The target is a protein of the universal stress protein family from Desulfovibrio vulgaris.

Target sequence: MKLLVPYDGSPQSDKALDTAVHLAQGMGGAIVVVNVVPDLCLMSEEIPAGDCDAVSRALDMNGSVALHRAGEKLKGSGVEVETVMKSGRIVDSILDVAQERSIDCIVIGAHGRHKALRMLLGSVSSKVAELSSCNVLIVK

Starting minibinder sequence: MIQIFPIGDNLLLVKVDGEYYVVFKSEGGRYKAIIINVFKGKKVARVESDSLDYVLDYVKDFLESQ

Predicted structure:
């Protein structure tokens, strides 16, 4: 059984990662951890072209640090782990990795928007659950 | 969760809960911010002013209304 964990170092993604580790330990599964780096320069022309490399590099480094932290947390767990960094649209990239890696279940944290009325299910987790062809476990 | 990325002397990138990124830029005594919703993949707001406080308040008010 192969689990996919979208991970960005947030408390919600930490909870998802912890849940995935426990599930994988119980059933002898493997984990793929994905960080998606948004391409801000493609999303807005108002970021000066001269700044795009520096913006991309900062976000790539942030993603690399997050993935390294996830790898460190899984050391000694006995679970096989692969880390993947993707650039692009958040939901699409998660779903692409799920297909590319033949994922059986996506384990994703509830996205926390700080407006109280919409905090329980974030738009990423809702869209992943709606559009995924494999099972999705939302961790609250 | 808010993460702040200083980029050179006059650009600040702010990540808000993984959904919003705010790009603050200062140049020639003017302050500009753009707000990008990465789930929608596009800019959703912008503001520019000679007053830093005005730009910061605009961004705060916009994000709180979302």
């Amino acid at each position: 059984m192969k689990l996919l964990v979208p991970y960005d170092g947030s408390p919600q993604s930490d909870k998802a990662l912890d849940t995935a580790v426990h599930l994988a330990q119980g059933m002898g599964g493997a984990i793929v951890v994905v960080n998606v780096v948004p391409d801000l320069c493609l999303m807005s022309e108002e970021i000066p072209a001269g700044d795009c490399d520096a913006v991309s590099r900062a976000l790539d480094m942030n993603g690399s640090v997050a993935l390294h932290r996830a790898g460190e947390k899984l050391k000694g767990s006995g679970v096989e782990v692969e880390t993947v960094m993707k650039s692009g649209r958040i939901v699409d990239s998660i779903l692409d990795v799920a297909q590319e890696r033949s994922i059986d279940c996506i384990v994703i944290g509830a996205h926390g928007r700080h407006k109280a009325l919409r905090m329980l299910l974030g738009s990423v987790s809702s869209k992943v659950a709606e559009l995924s062809s494999c099972n999705v476990l939302i961790v609250k | 969760m808010i993460q702040i990325f200083p980029i050179g002397d006059n650009l600040l990138l702010v990540k808000v809960d993984g959904e919003y990124y705010v790009v603050f830029k200062s140049e020639g005594g003017r302050y500009k911010a753009i707000i990008i919703n990465v789930f929608k993949g596009k800019k959703v707001a912008r503001v520019e002013s000679d007053s830093l406080d005005y730009v910061l308040d605009y961004v705060k008010d916009f994000l709180e209304s979302q």

Binding has not been measured, and every structure and outcome described here is a computed prediction.

Is binding preserved when the binder changes phenylalanine 5 to leucine, leucine 13 to glutamine and serine 65 to lysine?

Prediction: No, it is reduced, and the starting design remains the baseline. Binder Phe5 rests against target Ala58, Leu59 and Asn62, and binder Leu13 against target Leu40 and Leu59, while binder Ser65 has no stable partner. The variant cannot be placed reliably, but a smaller side chain and a polar one may cover this hydrophobic patch poorly.

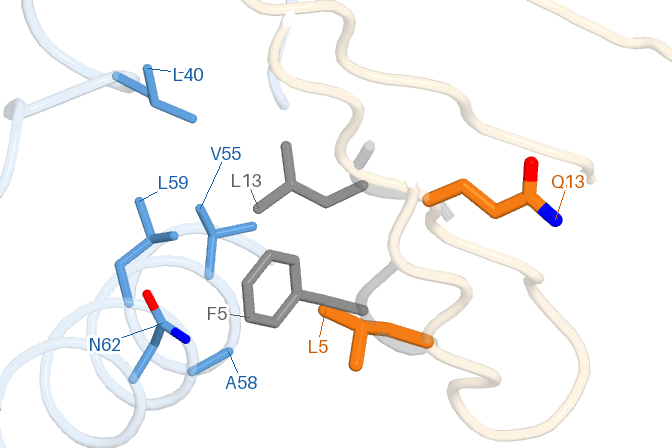
Leucine 13 to glutamine and phenylalanine 5 to leucine, overlaid on the earlier pose near target Leu40 and Leu59, with old side chains gray, new ones orange and target residues blue. Only one of the repeated predictions is pictured each time, with dashes for its possible hydrogen bonds; the text goes by what most predictions agree on, which may be fewer bonds.

If the binder carried phenylalanine 5 to tyrosine, aspartate 17 to leucine and phenylalanine 39 to tyrosine, would binding get stronger?

Prediction: No, it would weaken. In the baseline, binder Phe39 lies against target His111, Ser123 and Val124, and binder Asp17 grazes that histidine. Adding hydroxyls to the rings at 5 and 39 could make them costlier to bury, though the variant's pose is uncertain.

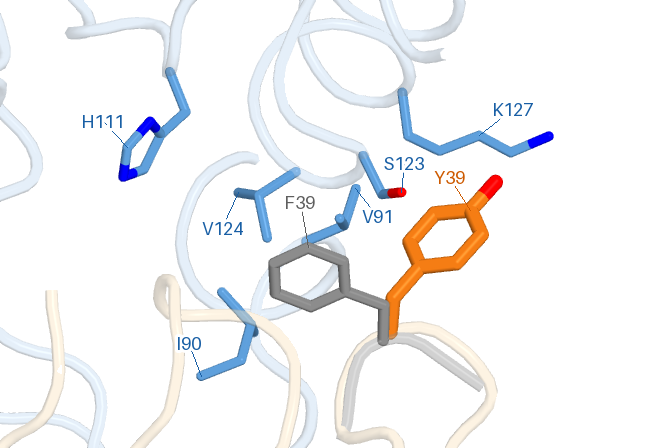
Phenylalanine 39 to tyrosine, near target His111, Ser123 and Val124.

Would changing the binder's methionine 1 to asparagine, lysine 15 to tyrosine and aspartate 17 to asparagine raise or lower binding?

Prediction: Lower it, most likely. Binder Met1 touches target Ser10, while binder Lys15 and Asp17 only skim the surface. These modest contacts do not explain the loss, and the variant has no dependable pose.

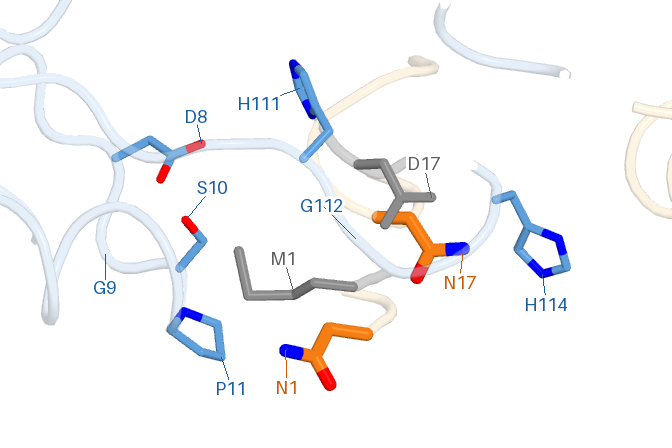
Aspartate 17 to asparagine and methionine 1 to asparagine, near target Ser10 and His111.

Is binder methionine 1 to leucine affinity-enhancing, affinity-reducing or affinity-neutral?

Prediction: Affinity-neutral, and the change is not kept. Leucine gives up the contact with target Ser10, which suggests that this contact contributes little.

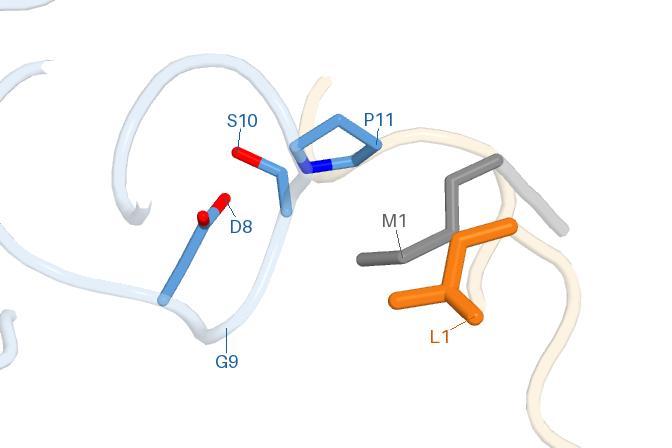
Methionine 1 to leucine, near target Ser10 and Pro11.

Does binding survive changing binder lysine 43 to glutamine?

Prediction: It survives and improves greatly, giving a new baseline. On the binder's fifth strand, Lys43 makes a backbone hydrogen bond with target Met43 and a salt bridge with target Glu46. Glutamine keeps the backbone bond, sits against target Ser44 and hydrogen-bonds to both Ser44 and Glu46. Its amide can donate and accept hydrogen bonds, which may suit this loop better than a positive charge. Elsewhere, binder Lys15 gains a hydrogen bond to target Asn62.

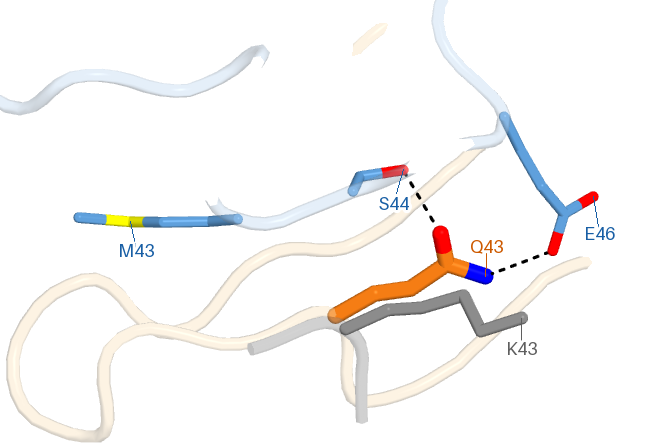
Lysine 43 to glutamine, beside target Met43, Ser44 and Glu46.

Would the binder hold more tightly with lysine 15 to glycine, tyrosine 20 to glycine and glutamine 66 to histidine?

Prediction: No, its hold would weaken. Binder position 15 loses its hydrogen bond to target Asn62, the pose shifts, and binder His66 pairs backbones with target Leu120. Both glycines fall in strands, where their flexibility may cost more than the new contacts repay.

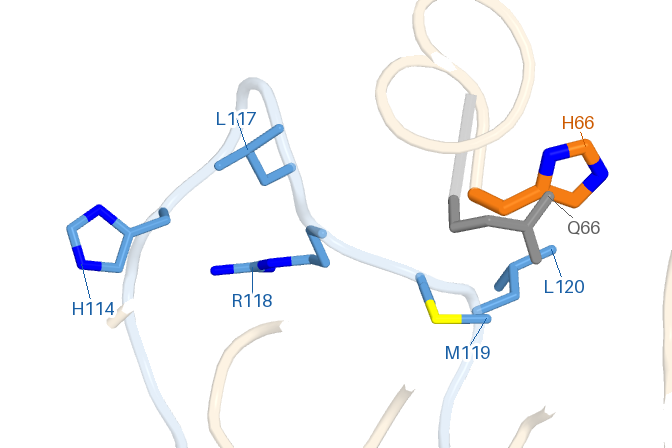
Glutamine 66 to histidine, near target Arg118, Met119 and Leu120.

Relative to the baseline, should binder leucine 13 to isoleucine and lysine 25 to glutamate raise or lower binding?

Prediction: Lower it, most likely. Binder position 13 trades target Leu59 for Leu40 and Val55. Binder Glu25 loses the lysine's salt bridge to target Asp51 and only brushes target Pro48. Reversing a charge near an aspartate is a plausible cause, though this step does not isolate it.

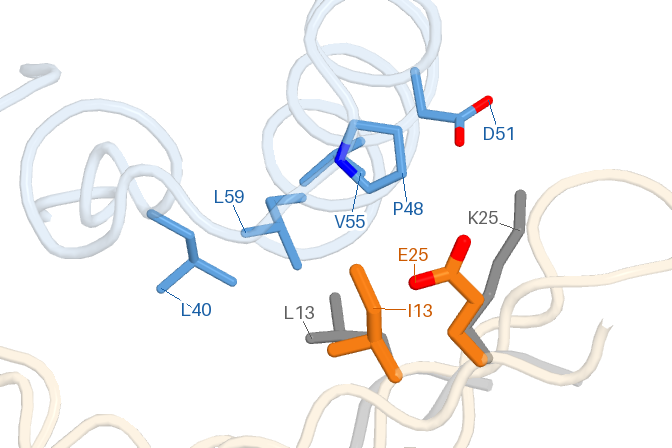
Leucine 13 to isoleucine and lysine 25 to glutamate, near target Leu40, Asp51 and Val55.

Do binder phenylalanine 39 to glutamate, glutamine 43 to proline and arginine 46 to tyrosine count as affinity-enhancing, reducing or neutral?

Prediction: Strongly affinity-reducing. No reliable pose emerges, and each change could contribute. Glutamate puts charge where a ring meets target Ile90 and Val124, proline lacks glutamine's hydrogen-bond donors, and tyrosine cannot replace the salt bridge to target Glu46.

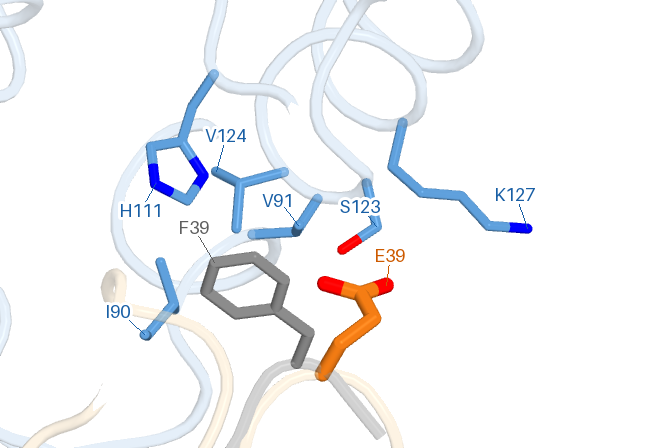
Phenylalanine 39 to glutamate, near target Ile90 and Val124.

Is binding preserved with binder glutamate 19 to alanine, lysine 32 to histidine and glutamine 43 to arginine?

Prediction: No, it is greatly reduced. In the baseline, binder Glu19 hydrogen-bonds to target His114, and binder Lys32 pairs with target Glu46. The variant's placement is unresolved. Arginine restores a long, positive side chain at 43 and may undo glutamine's advantage, but the other changes could matter too.

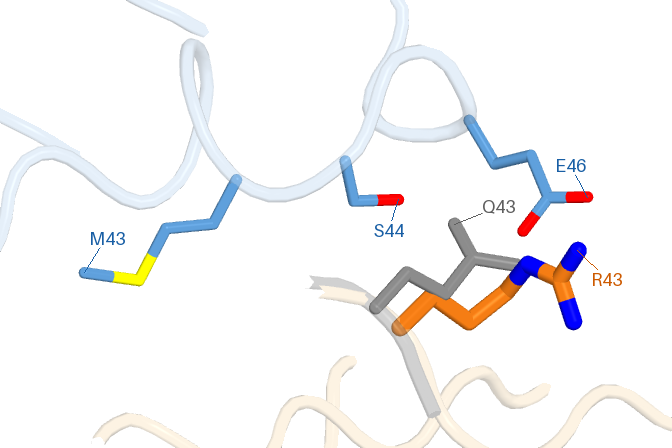
Glutamine 43 to arginine, beside target Met43, Ser44 and Glu46.

If the binder carried lysine 42 to arginine, would binding get stronger?

Prediction: No, it would stay about the same, so the baseline stands. Either side chain only grazes target Met43, and the charge is conserved.

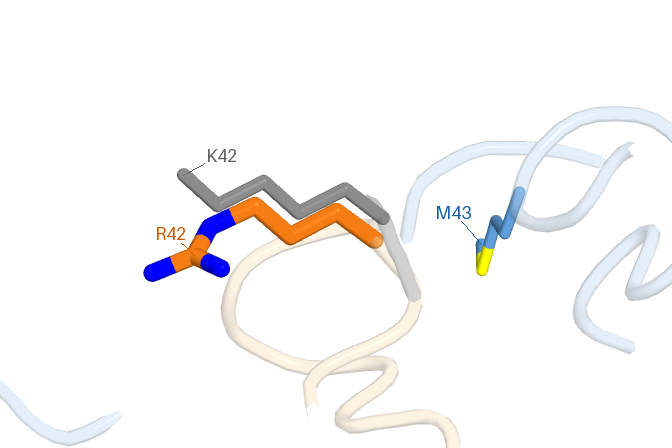
Lysine 42 to arginine, near target Met43.

Would binder glycine 8 to lysine and isoleucine 34 to leucine be expected to raise or lower binding?

Prediction: Raise it, most likely, and both changes join the baseline. Where glycine has no lasting contact, Lys8 on the binder's first strand forms a salt bridge with target Asp51 and a hydrogen bond to the backbone of target Gly50. Binder Leu34 keeps the packing against target Glu46 and Ile47. The new polar contacts may explain the gain, even though binder Lys32 loses its bridge to target Glu46.

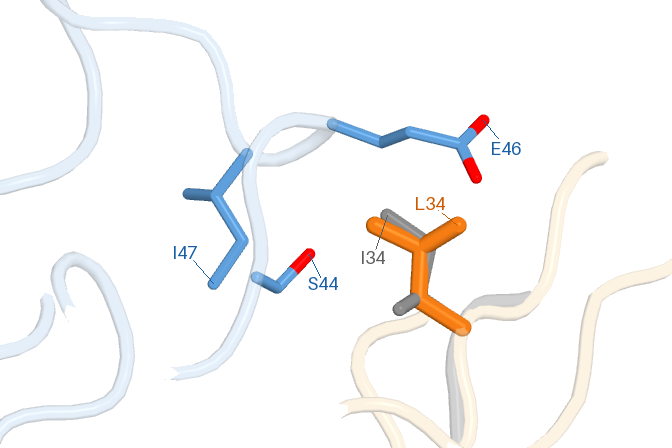
Isoleucine 34 to leucine, beside target Glu46 and Ile47.

Taken together, are binder phenylalanine 39 to valine, lysine 42 to arginine and aspartate 61 to arginine affinity-enhancing, reducing or neutral?

Prediction: Affinity-enhancing, and all three are carried forward. Binder loop position 39 moves its contact from target Val124 to Ser123. Binder Arg42 still only grazes the target, and position 61, on the helix, stays clear. Binder Lys15 swaps its bond to target Asn62 for a salt bridge with target Asp8, and binder Asp17 pairs with target Arg113. The benefit may therefore be indirect, and no single change can claim it.

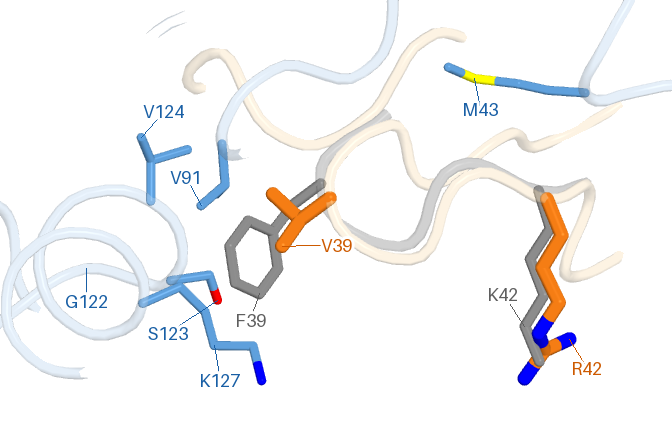
Phenylalanine 39 to valine and lysine 42 to arginine, near target Met43, Ser123 and Val124.

Does binding hold up with binder valine 38 to glutamate and arginine 46 to tyrosine?

Prediction: No, it falls sharply. Binder Val38 nestles among target Pro38, Met43 and Ile90, whereas glutamate retains only Ile90. Binder Tyr46 still touches target Glu46 but forms no salt bridge, and binder Asp17 loses target Arg113. Charge in a hydrophobic spot and the lost ion pairs could both be costly.

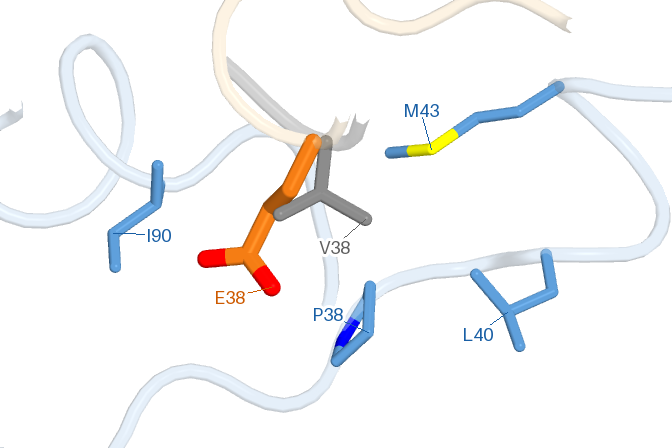
Valine 38 to glutamate, near target Pro38, Met43 and Ile90.

Would binding strengthen if the binder carried isoleucine 7 to lysine and arginine 46 to isoleucine?

Prediction: No, it would weaken greatly. Binder position 7 lets go of target Ala54, and position 46 loses its salt bridge to target Glu46. Binder Leu13 and Val23 also lose target Leu40 and Ile47, respectively, suggesting that the disruption spreads across the sheet.

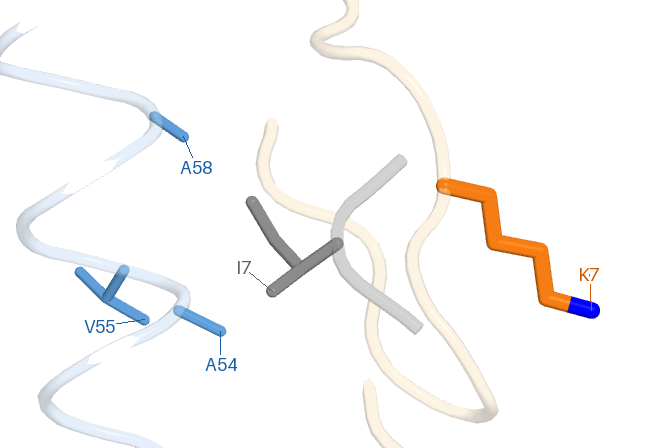
Isoleucine 7 to lysine, near target Ala54, Val55 and Ala58.

Should binding rise or fall with binder isoleucine 7 to valine, tyrosine 20 to glutamate and isoleucine 36 to valine?

Prediction: Fall, most likely. Binder Val7 touches target Ala54 and now Val55, but the shorter binder Val36 loses target Ser44. Binder Glu20 gains a salt bridge to target Arg113 as binder Asp17 loses its own, so the new pair may be only an exchange. Binder Lys40 also loses its backbone hydrogen bond to target Arg89.

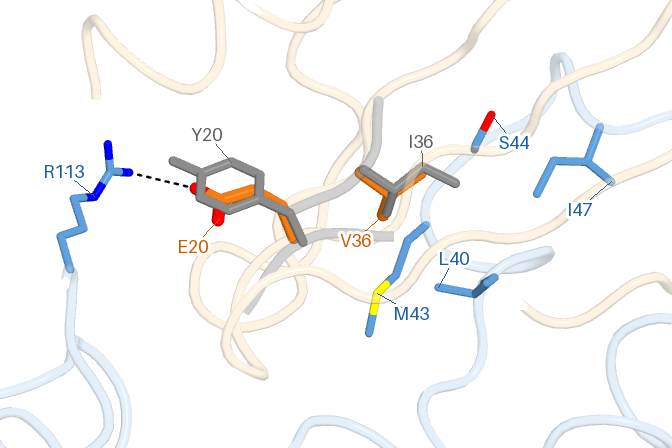
Isoleucine 36 to valine and tyrosine 20 to glutamate, near target Leu40, Met43, Ser44 and Arg113.

Are binder phenylalanine 5 to alanine, lysine 40 to glutamate and arginine 46 to glutamine affinity-enhancing, reducing or neutral as a set?

Prediction: Affinity-reducing. Binder Ala5 no longer reaches target Leu59 and Asn62, and binder Gln46 hardly meets target Glu46. Position 40 keeps its hydrogen bond to target Arg89, which uses the binder's backbone. The missing ring and salt bridge thus seem the likelier causes.

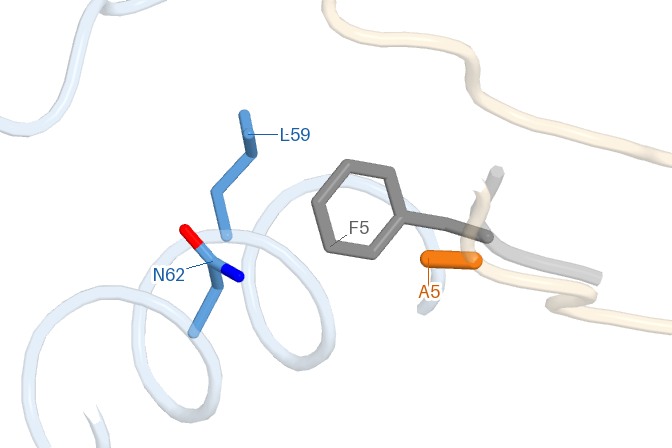
Phenylalanine 5 to alanine, near target Leu59 and Asn62.

Is binding preserved with binder tyrosine 20 to arginine and leucine 34 to isoleucine?

Prediction: Yes, essentially, and the baseline is unchanged. Binder position 20 loses a glancing contact with target Arg113, and binder Ile34 keeps target Glu46 but not Ile47. Gains and losses elsewhere may cancel. Restoring isoleucine at little apparent cost hints that binder Lys8 matters more than Leu34 in their shared step.

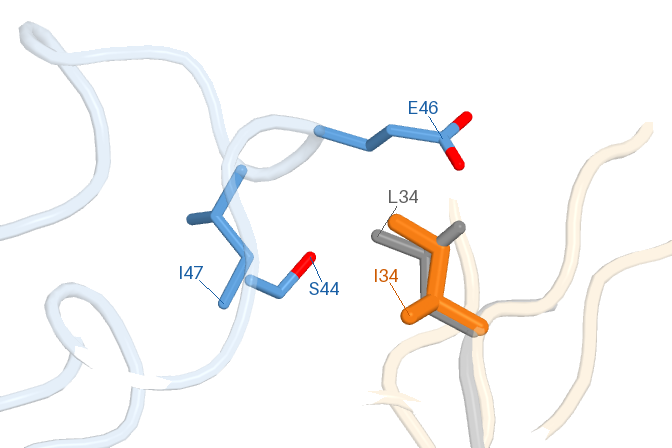
Leucine 34 to isoleucine, beside target Glu46 and Ile47.

If the binder carried leucine 11 to asparagine, tyrosine 21 to phenylalanine and glutamine 43 to tyrosine, would binding get stronger?

Prediction: No, it would be far weaker. In the baseline, binder Leu11 leans on target Asp51, and binder Tyr21 covers target Pro38, Leu40 and Leu59. A bulky ring at 43 probably cannot reproduce glutamine's hydrogen bonds, but with combined changes and no trustworthy pose, the cause stays open.

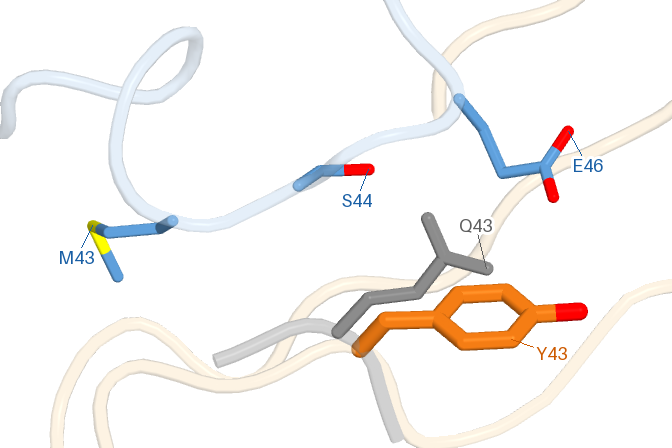
Glutamine 43 to tyrosine, beside target Met43, Ser44 and Glu46.

The best design overall carries glycine 8 to lysine, isoleucine 34 to leucine, phenylalanine 39 to valine, lysine 42 to arginine, lysine 43 to glutamine and aspartate 61 to arginine. It is predicted to bind far better than the start, with a confidently modelled interface.

Final sequence: MIQIFPIKDNLLLVKVDGEYYVVFKSEGGRYKALIINVVKGRQVARVESDSLDYVLDYVKRFLESQ

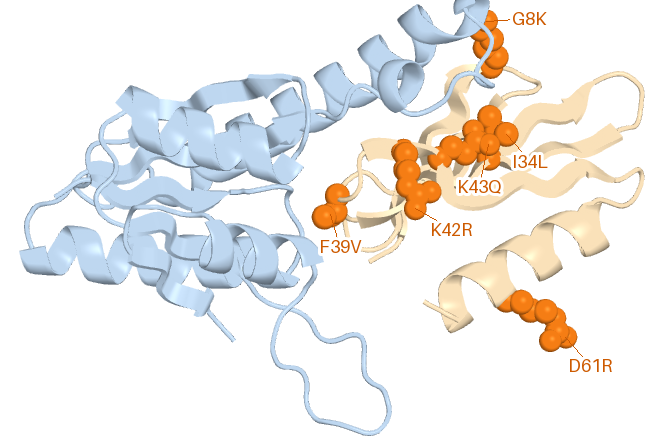
The whole final complex, with the target pale blue, the binder pale orange and side chains that differ from the start as orange spheres.

What, then, does this target want from a binder? The predictions most clearly favor glutamine at binder position 43, pairing backbones with target Met43 and hydrogen-bonding to target Ser44 and Glu46. It is the only gain traced to a single change. Lysine there fares far worse, as do combinations containing proline, arginine or tyrosine.

They also favor a hydrophobic face, with binder Phe5, Ile7, Leu13, Tyr21, Ile36 and Val38 covering target Pro38, Leu40, Met43, Ala54, Leu59 and Ile90. Valine suffices at binder position 39, and leucine or isoleucine appears acceptable at 34. Around that face they favor complementary charges: binder Lys8 and Lys25 for target Asp51, binder Arg46 for target Glu46, and binder Lys15 and Asp17 for target Asp8 and Arg113.

The warnings come from combined changes and are less certain. On the binder, the predictions disfavor charge at 7, 38 or 39, a polar residue at 13, smaller side chains at 5 or 36, an acid at 25, glycine at 15 and 20, and giving up Arg46.